Interviewer: What is the target, and where does the binder sit?

Designer: It is the preprotein translocase subunit SecB from Eubacteriales. An 81-residue helical minibinder lies against a helical surface and a neighbouring strand. All structures and binding outcomes here are computed, not measured.

Interviewer: The target sequence is: MDIKDIRSSLQMKNFCFSKFSFVRDKVIKNGELNADIKKNIIPIGKHEYNVILTTTIEKDDMNIELVAEAQFLYESEDYSREESIINTNTVAIMFPFIRSQVTLLTSQPGMAPIILPPINTQKLK

The starting binder is: QEEEEEEELRAKLLPFEGSSGHILTEILYDAYNVAFAMENMTREQKEEMLRLFLEELEKFSPLISEEDREKIKEILREIFQ

In silico complex, binder last:
Amino acid sequence: MDIKDIRSSLQMKNFCFSKFSFVRDKVIKNGELNADIKKNIIPIGKHEYNVILTTTIEKDDMNIELVAEAQFLYESEDYSREESIINTNTVAIMFPFIRSQVTLLTSQPGMAPIILPPINTQKLK
Amino acid sequence: QEEEEEEELRAKLLPFEGSSGHILTEILYDAYNVAFAMENMTREQKEEMLRLFLEELEKFSPLISEEDREKIKEILREIFQ
Repeated sequence: MDIKDIRSSLQMKNFCFSKFSFVRDKVIKNGELNADIKKNIIPIGKHEYNVILTTTIEKDDMNIELVAEAQFLYESEDYSREESIINTNTVAIMFPFIRSQVTLLTSQPGMAPIILPPINTQKLK
Repeated sequence: QEEEEEEELRAKLLPFEGSSGHILTEILYDAYNVAFAMENMTREQKEEMLRLFLEELEKFSPLISEEDREKIKEILREIFQ
């Protein structure tokens, strides 16, 4: 099989945010913005996965936890890349919605909105 | 290198442009990355992703001029055509 002719698609379904918490402390903490994303990938069928991304953000007077979930189906003529695709491309697809949700939720009176920077999904472990 | 190019882009987009300009740039960057990550999208997947990104843009409509919003819509349609 000629690798350059391999057809594949990664389909996302049922994207949702399953948990959101926003806690703001009255006590001002000295500190910088700390953001972390953890992934949990659960096989749920043949070439089908539930991907759960948990984003945590801490800053001076607040803590945010945001859990995003979606189901992915990988269809391909050659499944040799499946593990790599599921571990990296799913995050790249889900991240934009996480970023915008964080910005929306932090667009409140008396604070500056938080805009998460772009990520390199190959470095996210 | 990819890291050097990514860092340079972020420096150009960071706080000297204000929050609304940053939001618009991030939406476009994300759309390009999603299109790349989904590989050979079907027409239905392209339409769904375009709908999702247009909804993202609309969430920020109070912060964005109508002119900028229409320009971004045009680019999004091009990405997912």

Edits always name binder residues. The first design is Val34Leu/Ala37Leu/Phe60Trp. In helix 2, Val34 touches target Ile93 and Pro96, and Ala37 meets Asn89 and Ile93; in helix 3, Phe60 covers target Ser100 and Thr103. Is tighter binding predicted?

Designer: No, about as tight, so the start remains the incumbent. The pose shifts: the new side chains reach target Phe97, Ala92 and Leu104 respectively, while contact with Pro118 disappears. Gains and losses may cancel.

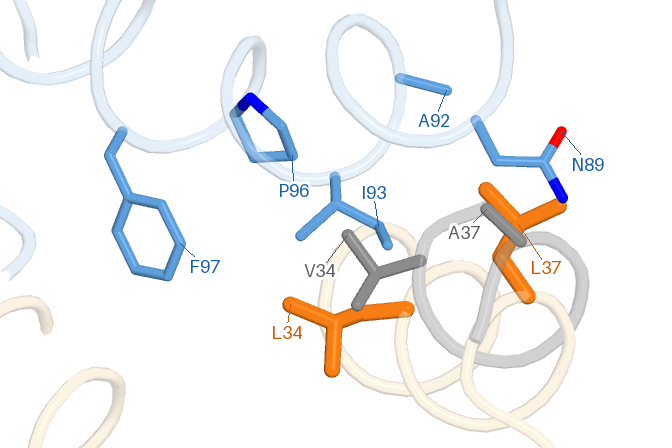
Ala37Leu and Val34Leu near target Ala92, Ile93 and Phe97, with old side chains gray, new ones orange and target residues blue. These views use one predicted model apiece and draw its polar contacts as dashes; the description keeps to bonds found in a majority of the models.

Interviewer: Leu52Met changes a helix 3 residue resting on target Phe97. Is the predicted effect on affinity positive, negative or null?

Designer: Positive, and this becomes the incumbent. In a shifted pose, Met52 touches target Met12 and Phe15 as well as Phe97. Its longer, flexible chain probably reaches further across this hydrophobic patch.

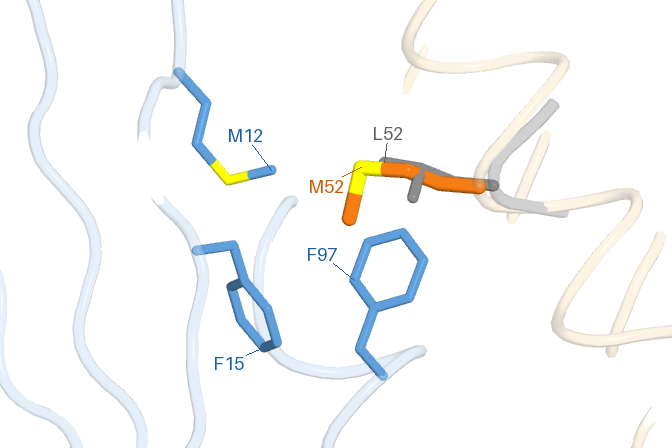
Leu52Met beside target Met12, Phe15 and Phe97.

Interviewer: Take Glu6Lys/Glu26Gln/Met38Gln/Glu39Gly. Glu6 has no steady contact, Glu26 and Glu39 form salt bridges with target Arg99 and Arg81, and Met38 meets target Leu10 and Ile93. True or false: predicted binding changes very little.

Designer: False; it improves, and all four edits carry forward. Both bridges go, but Gln38 adds a hydrogen bond to target Leu10's backbone, and the pose shifts, laying binder Met41 along target Ser9 to Gln11. Glycine may let the loop settle there, though this design cannot apportion credit.

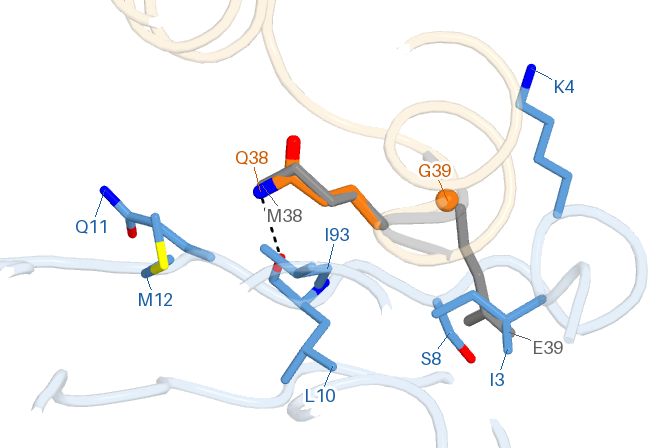
Met38Gln and Glu39Gly near target Lys4, Ser8, Leu10 and Ile93.

Interviewer: In Glu2Asp/Phe36Trp/Ala37Ser/Met41Arg, Glu2 grazes target Asp2, Phe36 rests on it, Ala37 meets target Asn89 and Ile93, and Met41 lines the strand. Is the variant expected to bind more tightly?

Designer: No, far less tightly. Trp36 and Ser37 keep their partners, but Asp2 and Arg41 on the binder have no steady contact. Losing methionine's packing is one plausible cause.

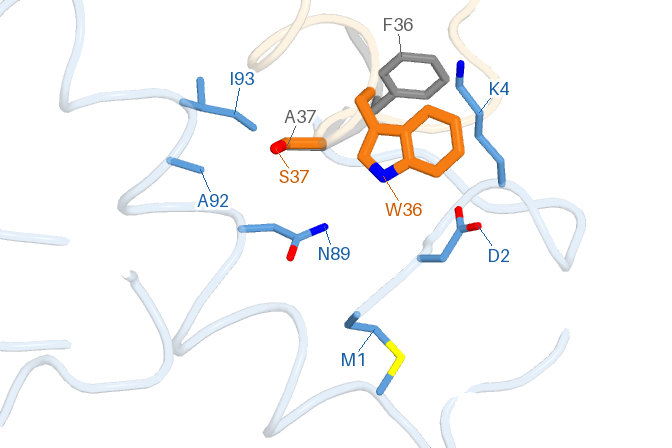
Ala37Ser and Phe36Trp near target Asp2, Asn89 and Ile93.

Interviewer: What about Phe36Arg/Asn40Trp/Met41His/Phe53Asp? Phe36 touches target Asp2, Asn40 bonds to the backbone of target Lys4 and Ser8, Met41 lines the strand, and Phe53 covers target Pro96 and Phe97. Which way does predicted affinity move?

Designer: Sharply down, with no reliable pose. A charge facing hydrophobic residues and lost loop hydrogen bonds could both contribute.

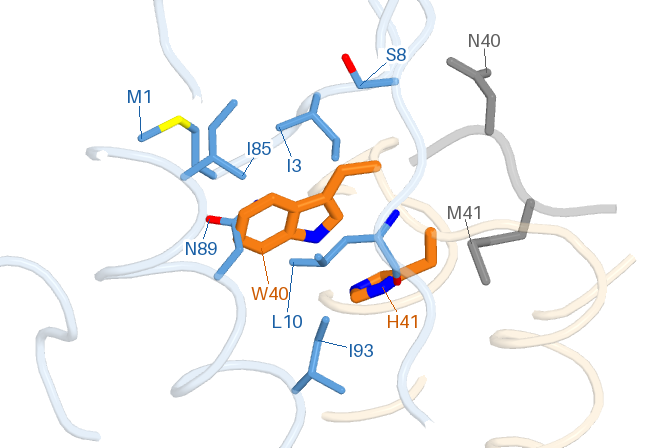
Asn40Trp and Met41His, laid onto the incumbent's pose near target Ile3, Ser8 and Leu10.

Interviewer: In Ile23Phe/Ala37Gln/Gln38Val, Ile23 grazes target Ile115, while Ala37 and Gln38 share target Ile93 and bond to Asn89 and Leu10 respectively. True or false: modelled binding hardly changes.

Designer: False; it deteriorates greatly, and the binder cannot be placed confidently. Glutamine may crowd position 37, and valine cannot supply a side-chain hydrogen bond.

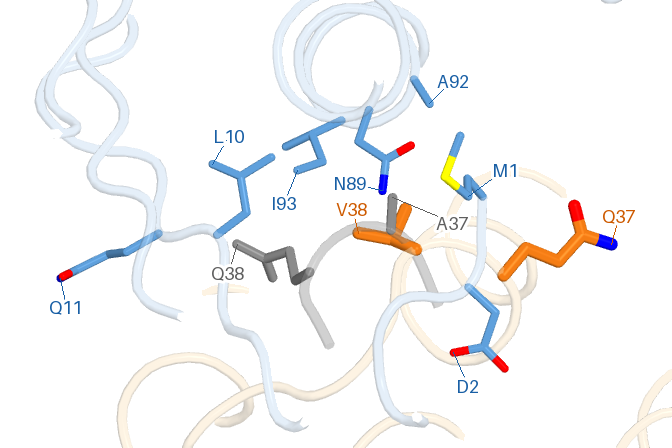
Gln38Val and Ala37Gln, laid onto the incumbent's pose near target Leu10, Asn89 and Ile93.

Interviewer: With Gln1Ser/His22Gln/Asn33Thr, only His22 starts with a steady partner, target Ile115. Is binding predicted to tighten?

Designer: Yes, and this becomes the incumbent. Ser1 stays free, while Gln22 and Thr33 merely brush target Ile115 and Ala92. The contacts don't explain the gain.

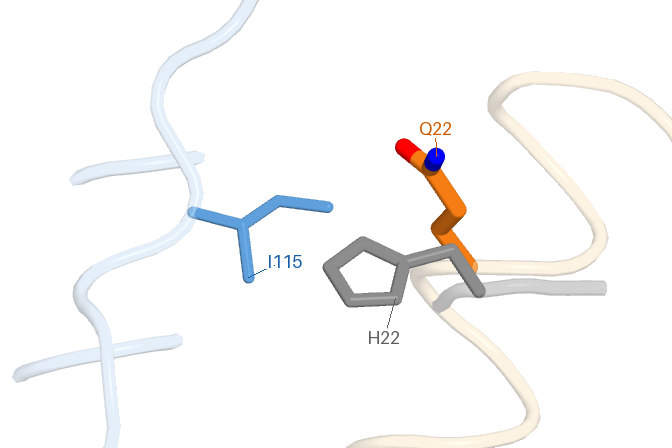
His22Gln beside target Ile115.

Interviewer: Consider Ser1Gln/Ala37Gly/Gln38Met/Gly39Glu. Ser1 is free, Ala37 touches target Asn89 and Ile93, Gln38 bonds to target Leu10, and Gly39 skims target Ile3, Lys4 and Ser8. Is the computed effect positive, negative or null?

Designer: Strongly negative. Gly37 loses alanine's packing and Met38 the side-chain hydrogen bond. Glu39 bridges to target Arg81, but contacts with target Asp2 and Lys4 vanish. These losses probably add up.

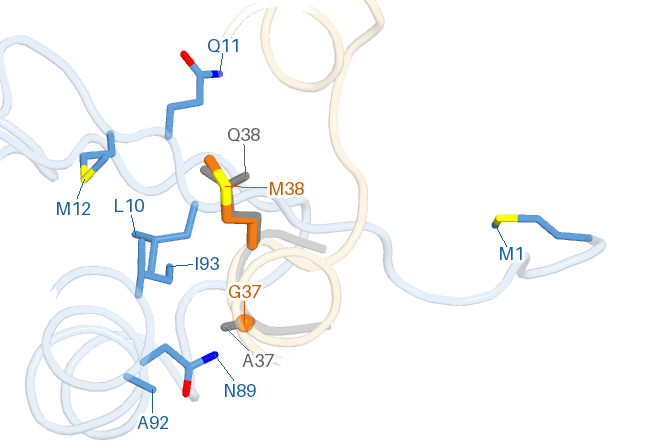
Gln38Met and Ala37Gly near target Leu10, Asn89 and Ile93.

Interviewer: In Gln26Glu/Thr33Val/Met52Leu, Gln26 leans on target Arg99, Thr33 brushes target Ala92, and Met52 spans the hydrophobic patch. True or false: predicted binding stays much the same.

Designer: False; it falls steeply. Glu26 only grazes target Arg99 and Ile115, Val33 still brushes Ala92, and Leu52 retains only Phe97. Leucine's shorter reach likely contributes.

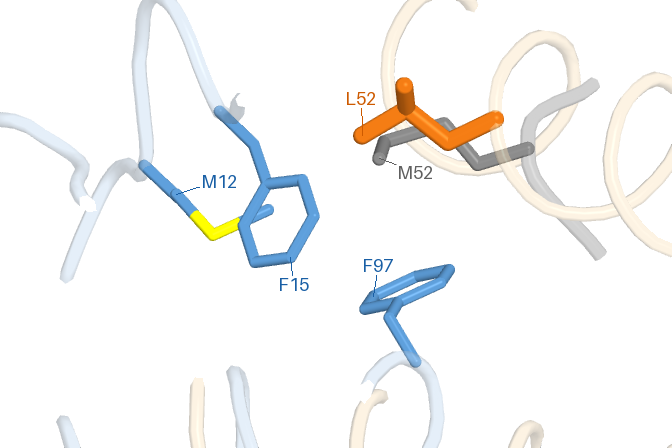
Met52Leu beside target Met12, Phe15 and Phe97.

Interviewer: Gln22Glu/Thr33Asn/Met52Leu changes that methionine along with the residues brushing target Ile115 and Ala92. Is modelled binding tighter than the incumbent's?

Designer: No, much weaker. Glu22 rests on target Ile115, Asn33 has no steady partner, and Leu52 again misses target Met12 and Phe15. That shared loss points toward position 52.

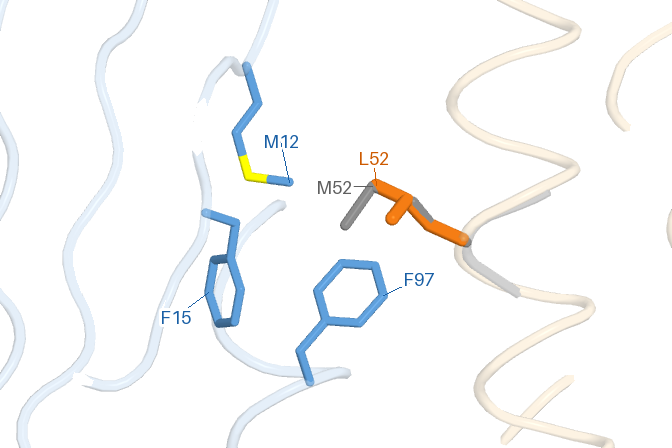
Met52Leu with target Met12, Phe15 and Phe97.

Interviewer: Glu56Trp replaces a helix 3 residue that touches target Phe97 and hydrogen-bonds to Ser100. What is the expected effect on affinity?

Designer: Negative. Tryptophan spreads over target Phe97, Ser100, Gln101 and Leu104 but loses the hydrogen bond, which the extra packing apparently cannot replace.

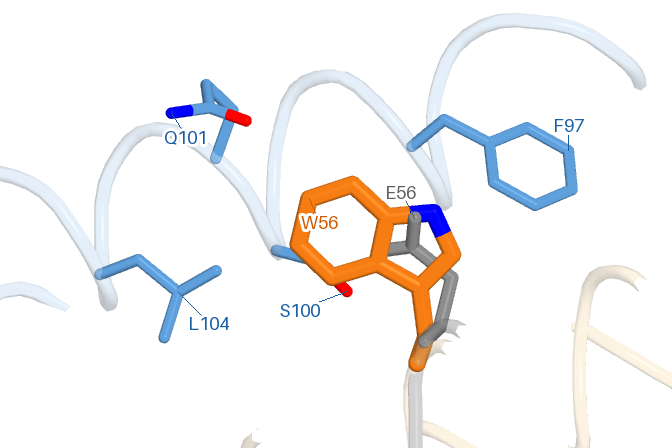
Glu56Trp near target Phe97, Ser100, Gln101 and Leu104.

Interviewer: Gly39Glu alone changes the loop residue skimming target Ile3, Lys4 and Ser8. True or false: predicted binding barely moves.

Designer: False; it deteriorates greatly. Glu39 bonds to target Ser8 and bridges to Arg81, yet binder Phe36 leaves target Asp2 and binder Asn40 leaves target Lys4. Glycine's small size and backbone freedom probably help its neighbours fit.

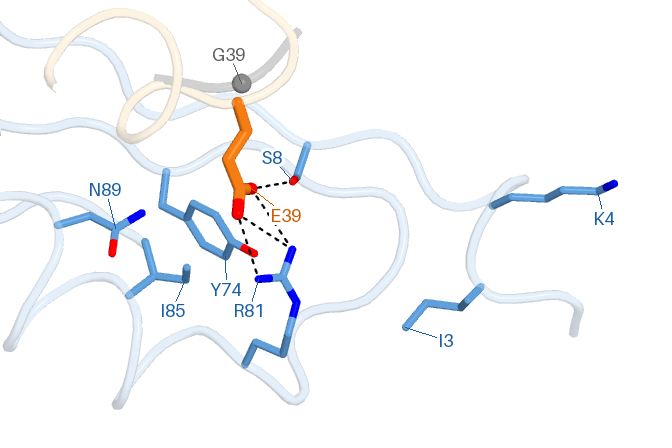
Gly39Glu near target Lys4, Ser8 and Arg81.

Interviewer: In Ile23Gln/Ala37Ser/Met52Phe, Ile23 now touches target Thr103, Ala37 meets target Asn89 and Ile93, and Met52 spans the patch. Is tighter binding expected?

Designer: No, far weaker. Gln23 moves to target Ile115, Ser37 keeps its partners, and Phe52 trades target Met12 and Phe15 for Pro96 and Ser100. A rigid ring may not follow methionine's path, though binder Val34 and Asn40 also lose contacts.

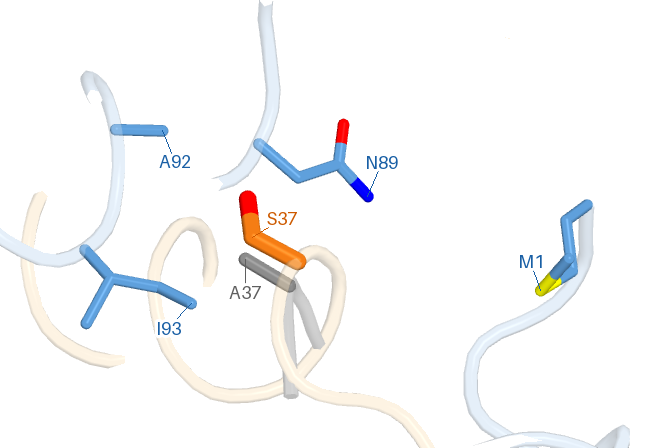
Ala37Ser near target Asn89, Ala92 and Ile93.

Interviewer: Take Gln22Trp/Asp30Met/Phe36Glu/Met41Trp. Gln22 brushes target Ile115, Asp30 bridges to target Arg99, Phe36 touches target Asp2, and Met41 lines the strand. Positive, negative or null for predicted affinity?

Designer: Very negative, without a dependable pose. Methionine cannot make that salt bridge, and Glu36 might repel target Asp2, but no cause is isolated.

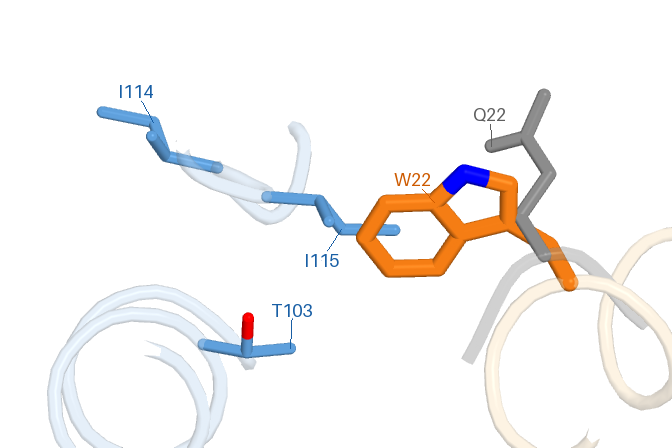
Gln22Trp, laid onto the incumbent's pose near target Thr103, Ile114 and Ile115.

Interviewer: Gln38Met alone replaces a residue that touches target Ile93 and bonds to Leu10 through both backbone and side chain. True or false: computed binding changes little.

Designer: False; it weakens. Met38 keeps the packing and backbone bond, but the side-chain bond goes and binder Met41 leaves the strand. Glutamine seems to hold the adjoining loop in place.

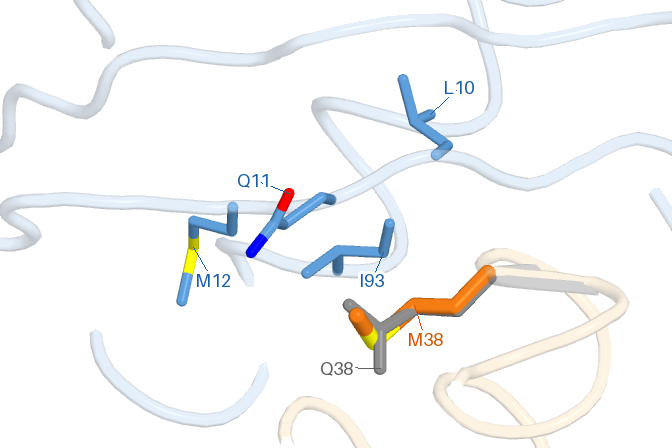
Gln38Met near target Leu10, Gln11 and Ile93.

Interviewer: Phe36Asn/Met41Ser/Lys59Leu alters residues lying against target Asp2, the strand and Leu104 respectively. Is it predicted to bind more tightly?

Designer: No, far less tightly, and its placement is uncertain. The smaller polar residues at 36 and 41 may give up too much packing.

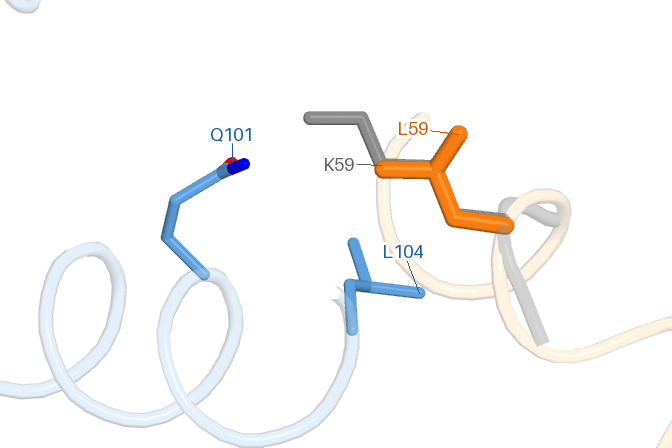
Lys59Leu, laid onto the incumbent's pose near target Gln101 and Leu104.

Interviewer: Gln26Glu alone puts a charge on the residue leaning on target Arg99. What is the modelled effect on affinity?

Designer: Negative, although Glu26 keeps that contact and adds a salt bridge. The contacts don't explain it. Perhaps, with binder Asp30 already paired to that arginine, another acid fails to repay the cost of shedding water.

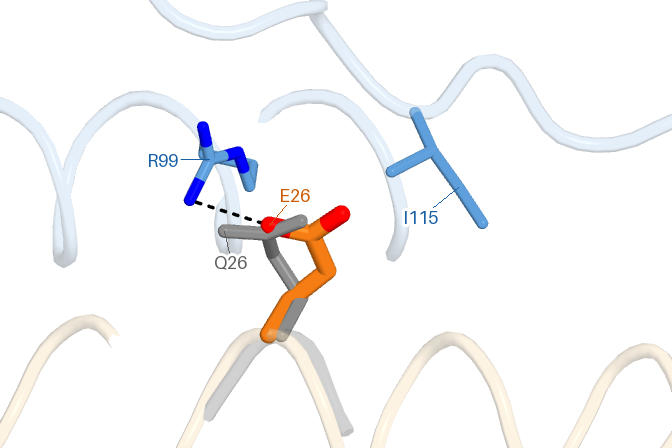
Gln26Glu near target Arg99 and Ile115.

Interviewer: Gln22Tyr changes the residue brushing target Ile115. True or false: predicted binding is nearly unchanged.

Designer: False; it deteriorates. Tyrosine makes fuller contact with target Ile115, so the contacts offer no clear reason.

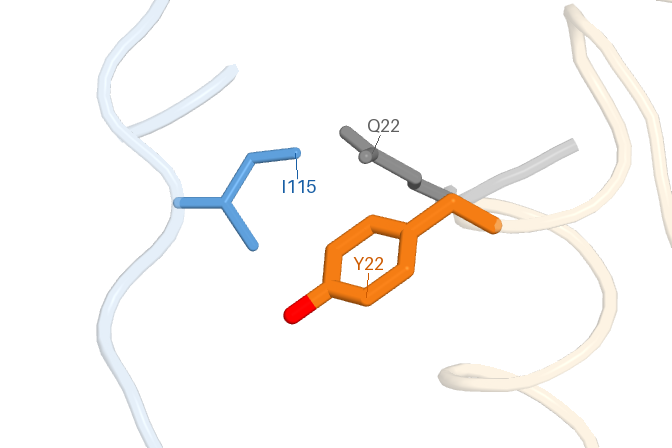
Gln22Tyr beside target Ile115.

Interviewer: In Gln22Val/Met41Gly/Lys59Glu, the old residues meet target Ile115, the strand and Leu104 respectively. Is the predicted effect positive, negative or null?

Designer: Strongly negative, with no trustworthy pose. Removing Met41's side chain is a plausible cause, though the other edits may contribute.

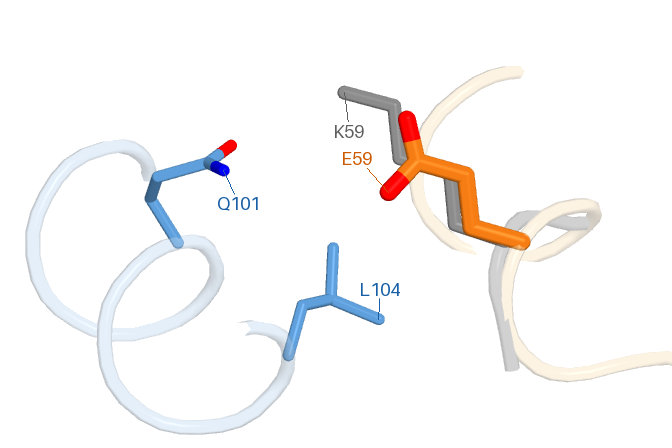
Lys59Glu, laid onto the incumbent's pose near target Gln101 and Leu104.

Interviewer: Which design comes out best overall?

Designer: The one carrying Gln1Ser/Glu6Lys/His22Gln/Glu26Gln/Asn33Thr/Met38Gln/Glu39Gly/Leu52Met. It is predicted to bind far better than the start, with a confidently modelled interface. Its sequence is: SEEEEKEELRAKLLPFEGSSGQILTQILYDAYTVAFAQGNMTREQKEEMLRMFLEELEKFSPLISEEDREKIKEILREIFQ

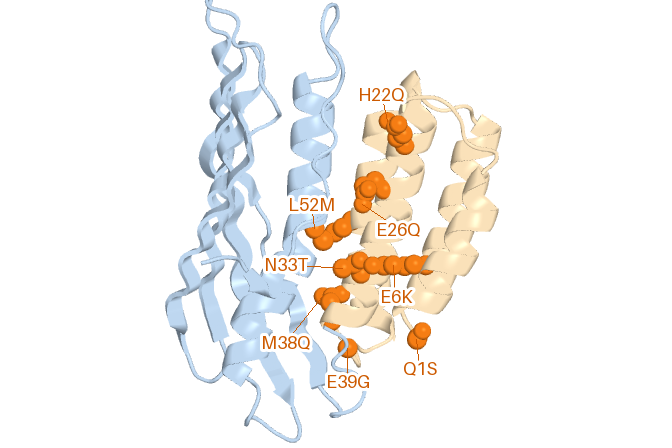
The final complex, with the target pale blue, the binder pale orange and side chains differing from the start as orange spheres.

Interviewer: So what does this target want from a binder?

Designer: On binder helix 3, the predictions favor flexible methionine at 52, reaching target Met12, Phe15 and Phe97, with hydrophobic Met49 and Phe53 alongside it and Glu56 bonding to target Ser100. On helix 2, they favor neutral glutamine at 26 beside the Asp30 salt bridge to target Arg99, and the best design keeps a small alanine at 37 against target Asn89 and Ile93.

At the target strand, they favor glutamine at 38 for its hydrogen bond and glycine at 39, which appear to support the contacts of binder Phe36, Asn40 and Met41. Every design replacing Met41 fares far worse, though always with other edits present.

They disfavor glutamate at 26 or 39, methionine at 38, tyrosine at 22 and tryptophan at 56. An added salt bridge or larger ring does not by itself improve predicted binding here, especially when it costs an existing hydrogen bond.